Shaping a minibinder for a bacterial THAP4-like beta-barrel

The target, a bacterial THAP4-like heme-binding beta-barrel domain-containing protein, or possibly one domain of it: MPITIADLGFIIGKWEGIGLAEYPTIAPVDYDEGLVFTRNDKDPVIHYEQRTWIRSSDENNGHPVFWESGFIIDKGEGLFELVSAQKSGRVEILRGSPVNSDGNIIEIDFTSVSISNDARMIKSGRRFRFLENIIDYELQMSTTANPAYDRHLKARLKRPGL

The starting minibinder, 79 residues long: MKYEEVLAIADSYAEDDFEANLIAGFIYGAYKKSKKEGLTPEQIMERLKRKIDAKSGGSARNIYDSLEDVYPAMKRAAQ

Here is the predicted structure of the unmutated complex.
Amino acid sequence: MPITIADLGFIIGKWEGIGLAEYPTIAPVDYDEGLVFTRNDKDPVIHYEQRTWIRSSDENNGHPVFWESGFIIDKGEGLFELVSAQKSGRVEILRGSPVNSDGNIIEIDFTSVSISNDARMIKSGRRFRFLENIIDYELQMSTTANPAYDRHLKARLKRPGL
Amino acid sequence: MKYEEVLAIADSYAEDDFEANLIAGFIYGAYKKSKKEGLTPEQIMERLKRKIDAKSGGSARNIYDSLEDVYPAMKRAAQ
């Protein structure tokens, strides 16, 4: 049976954790991440908001870095679409099909089919691994400055306070 | 000097907006701290270059290029 948006009901709410940014031109940077999923019970969509802040021991700690929001949309027949907008104005349409990889894990590898408002981008991707109390997140991208399609971000998120 | 000015400069060198904000945050954060300490633009430049060297081992081209382009704005703000 194909996975539907209803099967993701357990992800609704707030998530927080720590990530690592790996860009070719700088040393790796730790960051804090907040991720919020919301839905209404009528539409086959989940809204998300993703924010990150620098995590450091110096004056840069807590500096906002990334802000993306959009919708995960169940297109039917096991196909999901991610429609995103970033604070920079970059918008993307990504597609992927969720799989149940271990009975308890839903994985979705979203790969871009269109990217607008940022000519540097060649390709992007988002990999989510949803477990009951953990989200593992990865972001891949290929750009004109670095055409290899490499992971630039990874994070592990948990429910707040628990 | 405004964060938006630093971000625009960093964005011209960065691979994407995420990297641009990492660069701009580093430069702007250190600039604001150093300005409160009464450092001149030249002193701020020297401090920032040493901090970048310490963090990256001297291999941080986008940060260095951004910093060099920020320097004129830093000098104007000090007048």

The target's site combines hydrophobic strand residues, including Val29, Ile54, Val65, Phe66 and Met141, with several loops. One stretch of loop runs from Tyr23 to Pro28, another carries acidic Asp58 and Glu59, and others present basic Lys87 and Arg120. All structures and binding effects here come from computation, not experiment. Each step makes two replacements in the best design so far.

Do Y3F and D11P, in the binder's first helix, improve or worsen predicted binding? They worsen it greatly. Tyr3 hydrogen-bonds to target His63, whereas Phe3 lacks the hydroxyl and rests against target Asn60. Pro11 gives up Asp11's salt bridge and backbone hydrogen bond to target Arg120, and the binder shifts. Proline may also distort the helix.

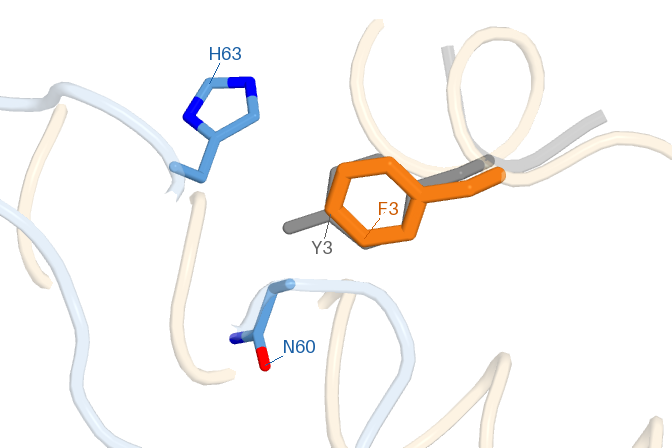
Y3F near target Asn60 and His63, with the old binder laid onto the new pose, the old side chain gray, the new one orange and target residues blue. Throughout, dashed lines are the polar contacts of just the one model drawn; only those that persist from model to model count as bonds in the text.

Is the target expected to be bound less tightly after D17K and K55A? Yes, less tightly. In the binder's second helix, Lys17 trades a salt bridge with target Lys87 for a like charge near target Arg120. Loop residue Ala55 loses the salt bridge to target Asp58. Poorer charge matching is a plausible cause.

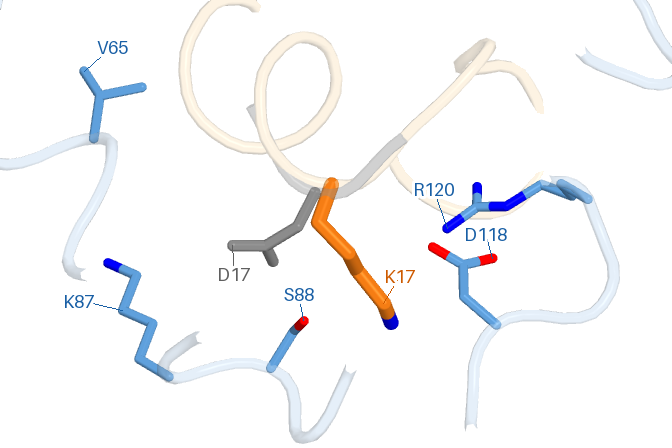
D17K with target Lys87, Ser88 and Arg120.

Which word fits the modelled binding with A14L and A30L, stronger or weaker? Much weaker. Leu14, in the loop after the first helix, loses a backbone hydrogen bond to target Arg120, and second-helix Leu30 finds no lasting contact. Salt bridges to target Lys87 and Glu59 also disappear, suggesting that the added bulk disturbs the fit.

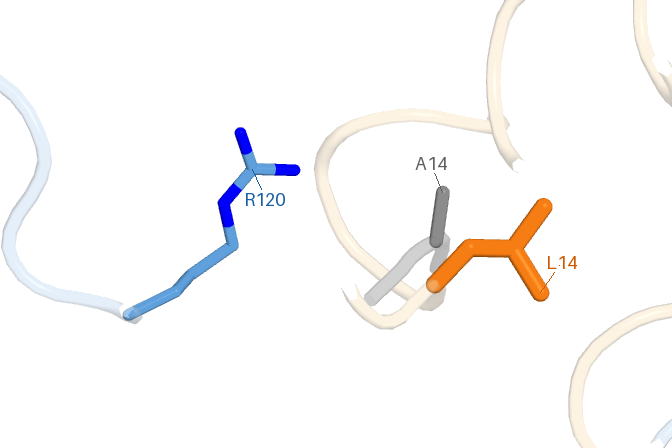
A14L beside target Arg120.

Can you tell whether D16N and K55H improve or worsen computed binding? They worsen it sharply. Asn16 still lies against target Tyr23 and Met141, but lacks Asp16's charge and its hydrogen bond to Tyr23. His55 loses the salt bridge to target Asp58. The binder's Glu15 also loses its hydrogen bond to target Thr143, so this loop may be sensitive to small changes.

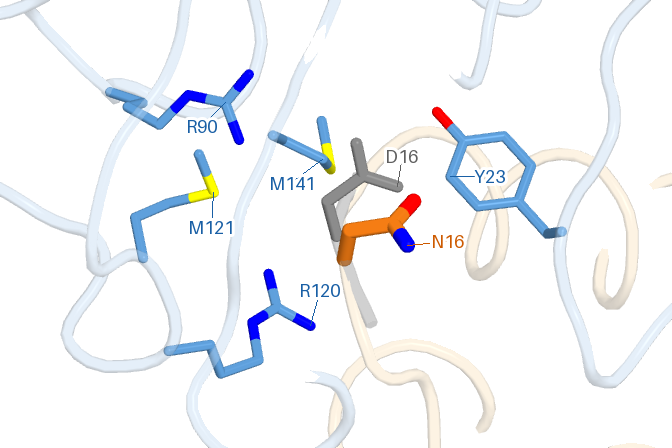
D16N among target Tyr23, Arg90 and Met141.

Will the predicted hold on the target be looser after D16S and K51I? Yes, far looser. Ser16 keeps contact with target Met141 but lets go of Tyr23, and third-helix Ile51 cannot reproduce lysine's salt bridge to target Glu59. Either loss could be responsible.

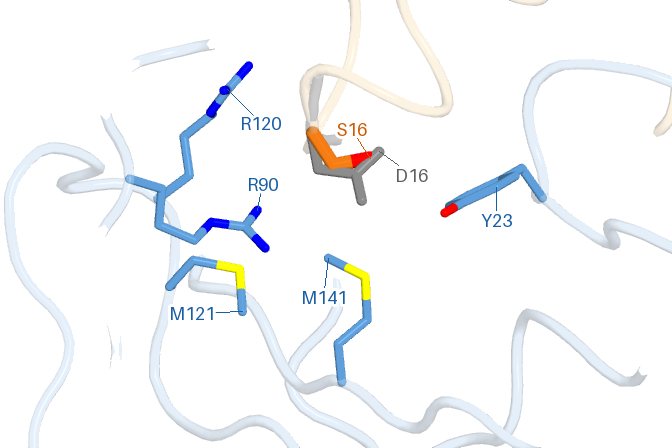
D16S with target Tyr23, Arg120 and Met141.

Is modelled binding stronger or weaker with D16P and L22P? Far weaker. Beforehand, Asp16 hydrogen-bonds to target Tyr23, and Leu22 nestles against target Val29, Ile54 and Val65. The variant cannot be placed reliably, so its contacts are unknown. Proline lacks a backbone amide hydrogen and may break the second helix at position 22.

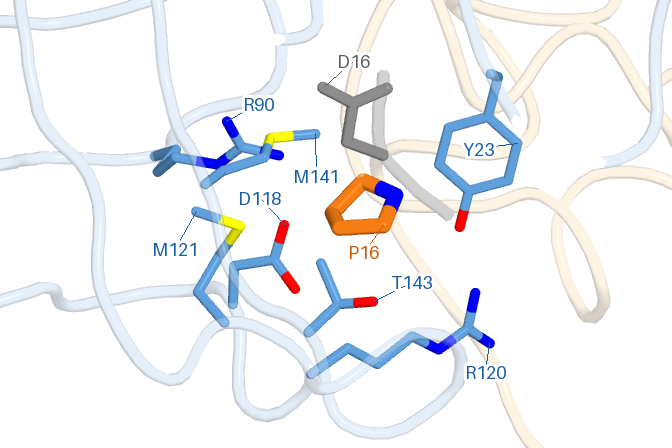
D16P, with target Tyr23, Arg120 and Met141 drawn.

Do D11L and N21G help or harm predicted binding? They harm it badly. Leu11 cannot form the salt bridge to target Arg120. Gly21 loses Asn21's hydrogen bond to target Lys87 and only grazes target Val65. Glycine's flexibility may also destabilize the second helix.

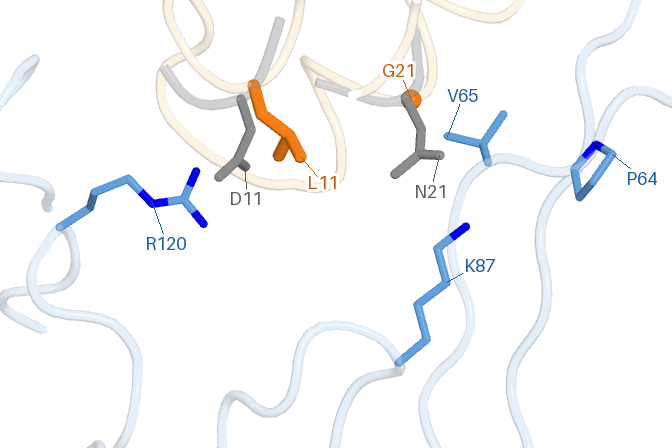
N21G and D11L with target Val65, Lys87 and Arg120.

Should we expect looser binding after D17T and N21I? Yes, the prediction is much looser. Ile21 preserves the packing against target Val65, but target Lys87 loses both its salt bridge from Asp17 and its hydrogen bond from Asn21. Removing those polar partners probably contributes.

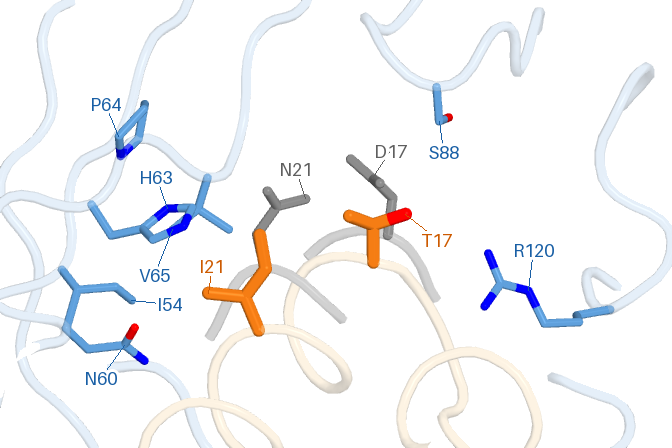
N21I and D17T near target Val65, Ser88 and Arg120.

Which describes computed binding with G29A and K36A, stronger or weaker? Stronger. Both sit in the second helix. Gly29 only brushes target Glu59 and Asn60, while Ala29 settles against them; position 36 has no lasting contact before or after. Binder Lys51 gains a salt bridge to target Asp58, and binder Arg61 and Asn62 gain backbone hydrogen bonds with target Thr25. The added packing and alanine's preference for helices may both help. This pair is carried forward in the best design so far.

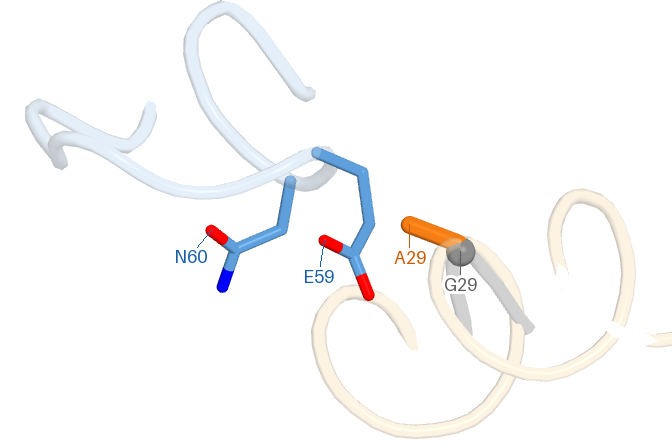
G29A beside target Glu59 and Asn60.

Do A14E and D17Y improve or worsen the predicted affinity? They worsen it greatly. Glu14 retains the backbone hydrogen bond to target Arg120. Tyr17 leans on target Lys87 and Ser88 but offers no salt bridge, and binder Asn21 loses its hydrogen bond to that lysine. An aromatic ring may be a poor substitute for charge here.

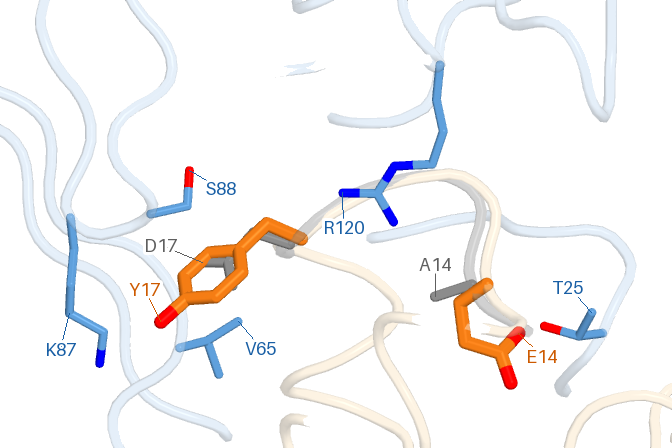
D17Y and A14E with target Lys87, Ser88 and Arg120.

Will the target be bound less tightly after A30H and A60S? No, it is predicted to be bound about equally tightly. Ala30 scarcely reaches target Glu59, whereas His30 packs against it and hydrogen-bonds to target Asp58. Loop position 60 stays in only faint contact. Salt bridges from binder Lys51 to Glu59 and from binder Lys55 to Asp58 vanish, perhaps cancelling the gain. The pair is not kept.

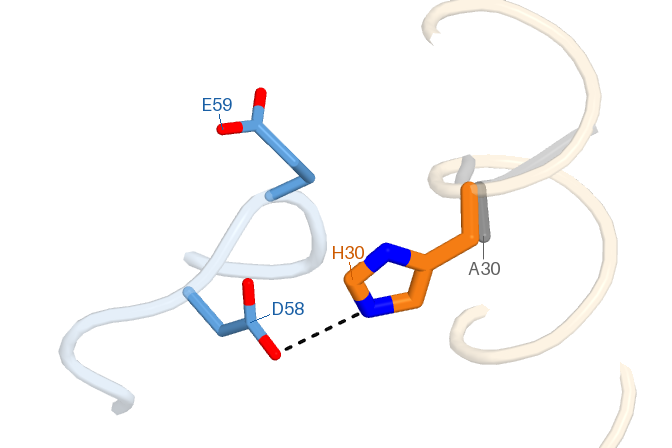
A30H beside target Asp58 and Glu59.

Stronger or weaker: how does modelled binding change with F18N and S59A? Neither; it is about equal. Phe18 contacts a broad hydrophobic patch including target Tyr31, Val65, Phe66 and Leu153. Asn18 keeps only the Phe66 packing but hydrogen-bonds to target Tyr23. Ala59, like serine, bonds through its backbone to target Ala27. Binder Asp17 loses its bridge to target Lys87, while binder Asp16 gains one to target Arg90. The contacts do not fully explain why losing so much packing is tolerated. The best design so far stands.

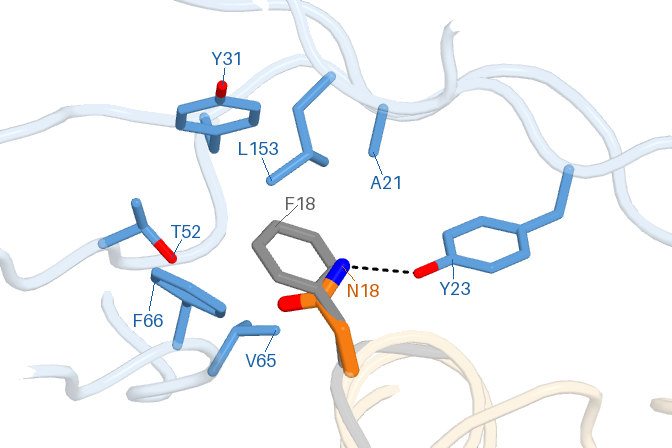
F18N among target Tyr23, Tyr31, Phe66 and Leu153.

Can you tell whether D17I and L22F improve or worsen computed binding? They worsen it. Ile17 touches target Phe66, Lys87 and Ser88 but forfeits the salt bridge. Phe22 keeps leucine's contacts with target Ile26, Val29 and Ile54, yet loses Val65. The added hydrophobic surface apparently does not repay these losses.

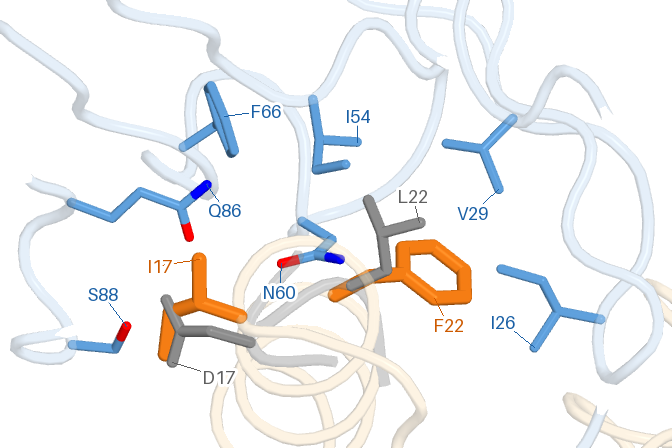
L22F and D17I with target Ile26, Val29, Ile54, Phe66 and Ser88.

Is binding predicted to loosen after F18W and F26D? Yes, by a wide margin. Trp18 keeps phenylalanine's contacts and adds a hydrogen bond to target Thr52. Second-helix Asp26 hydrogen-bonds to target Asn60, which Phe26 merely skims, but brings a negative charge near target Asp58. Binder Leu22 also loses contact with target Ile26 and Val65. Repulsion, crowding by the larger ring, or both could be at work.

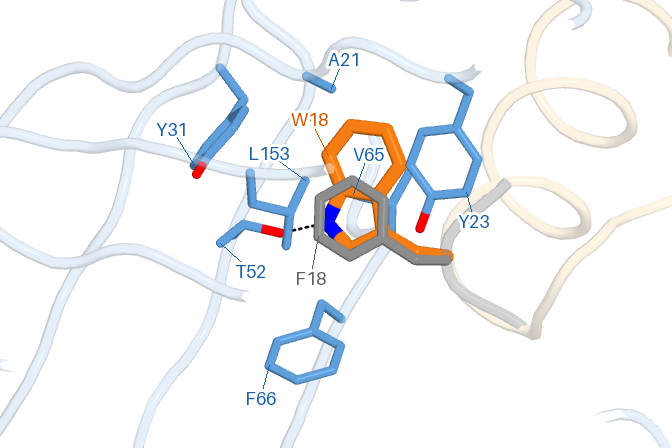
F18W among target Tyr23, Tyr31, Thr52 and Phe66.

Would you call the modelled binding with I63T and D65S stronger or weaker? Stronger. In the fourth helix, Thr63 gives up most of isoleucine's contact with target Ile26, and position 65 has no stable target contact in either form. Binder Ser59 gains packing against target Thr25, while some packing is lost elsewhere. These contacts offer no clear explanation. Both replacements are kept.

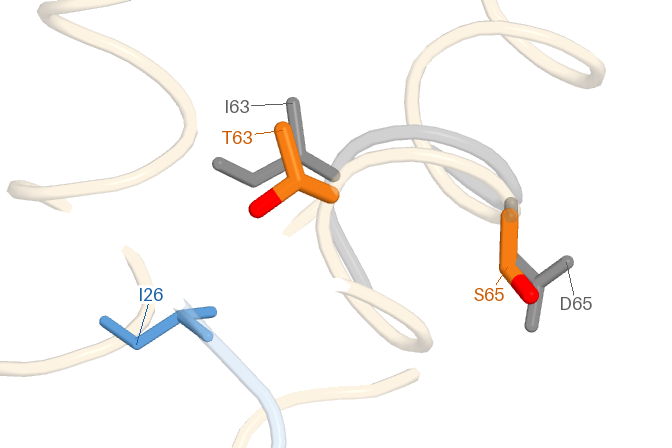
I63T and D65S, with target Ile26 drawn.

The best design overall carries G29A, K36A, I63T and D65S, and is predicted to bind far better than the start, with a confidently modelled interface: MKYEEVLAIADSYAEDDFEANLIAGFIYAAYKKSKAEGLTPEQIMERLKRKIDAKSGGSARNTYSSLEDVYPAMKRAAQ

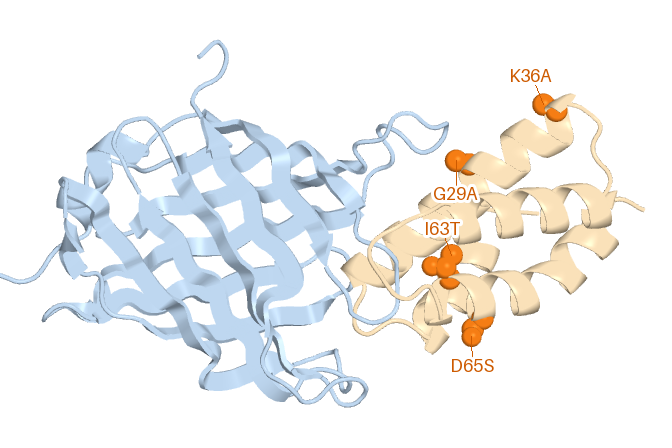
The final complex, with the target pale blue, the binder pale orange and side chains that differ from the start as orange spheres.

The predictions favor acidic binder residues along the target's basic and polar surface: Asp11 for Arg120, Glu15 for Thr143 and His152, Asp16 for Tyr23, and Asp17 for Lys87. Every variant replacing Asp11, Asp16 or Asp17 fares worse, though always alongside another replacement. Facing the target's acidic Asp58 and Glu59, binder Lys51 supplies the opposite charge.

Binder Leu22 and Phe18 cover the hydrophobic strands, although asparagine at 18 is tolerated in one pairing. Binder Ser59, Arg61 and Asn62 hold the target's Thr25 to Ala27 through backbone hydrogen bonds. Around this core, the predictions favor alanines at binder positions 29 and 36, and small neutral polar residues at 63 and 65, each tested as a pair. They lean against putting proline or glycine into the contacting helices, placing like charges near target Arg120 or Asp58, and trading the interface aspartates for hydrophobic bulk.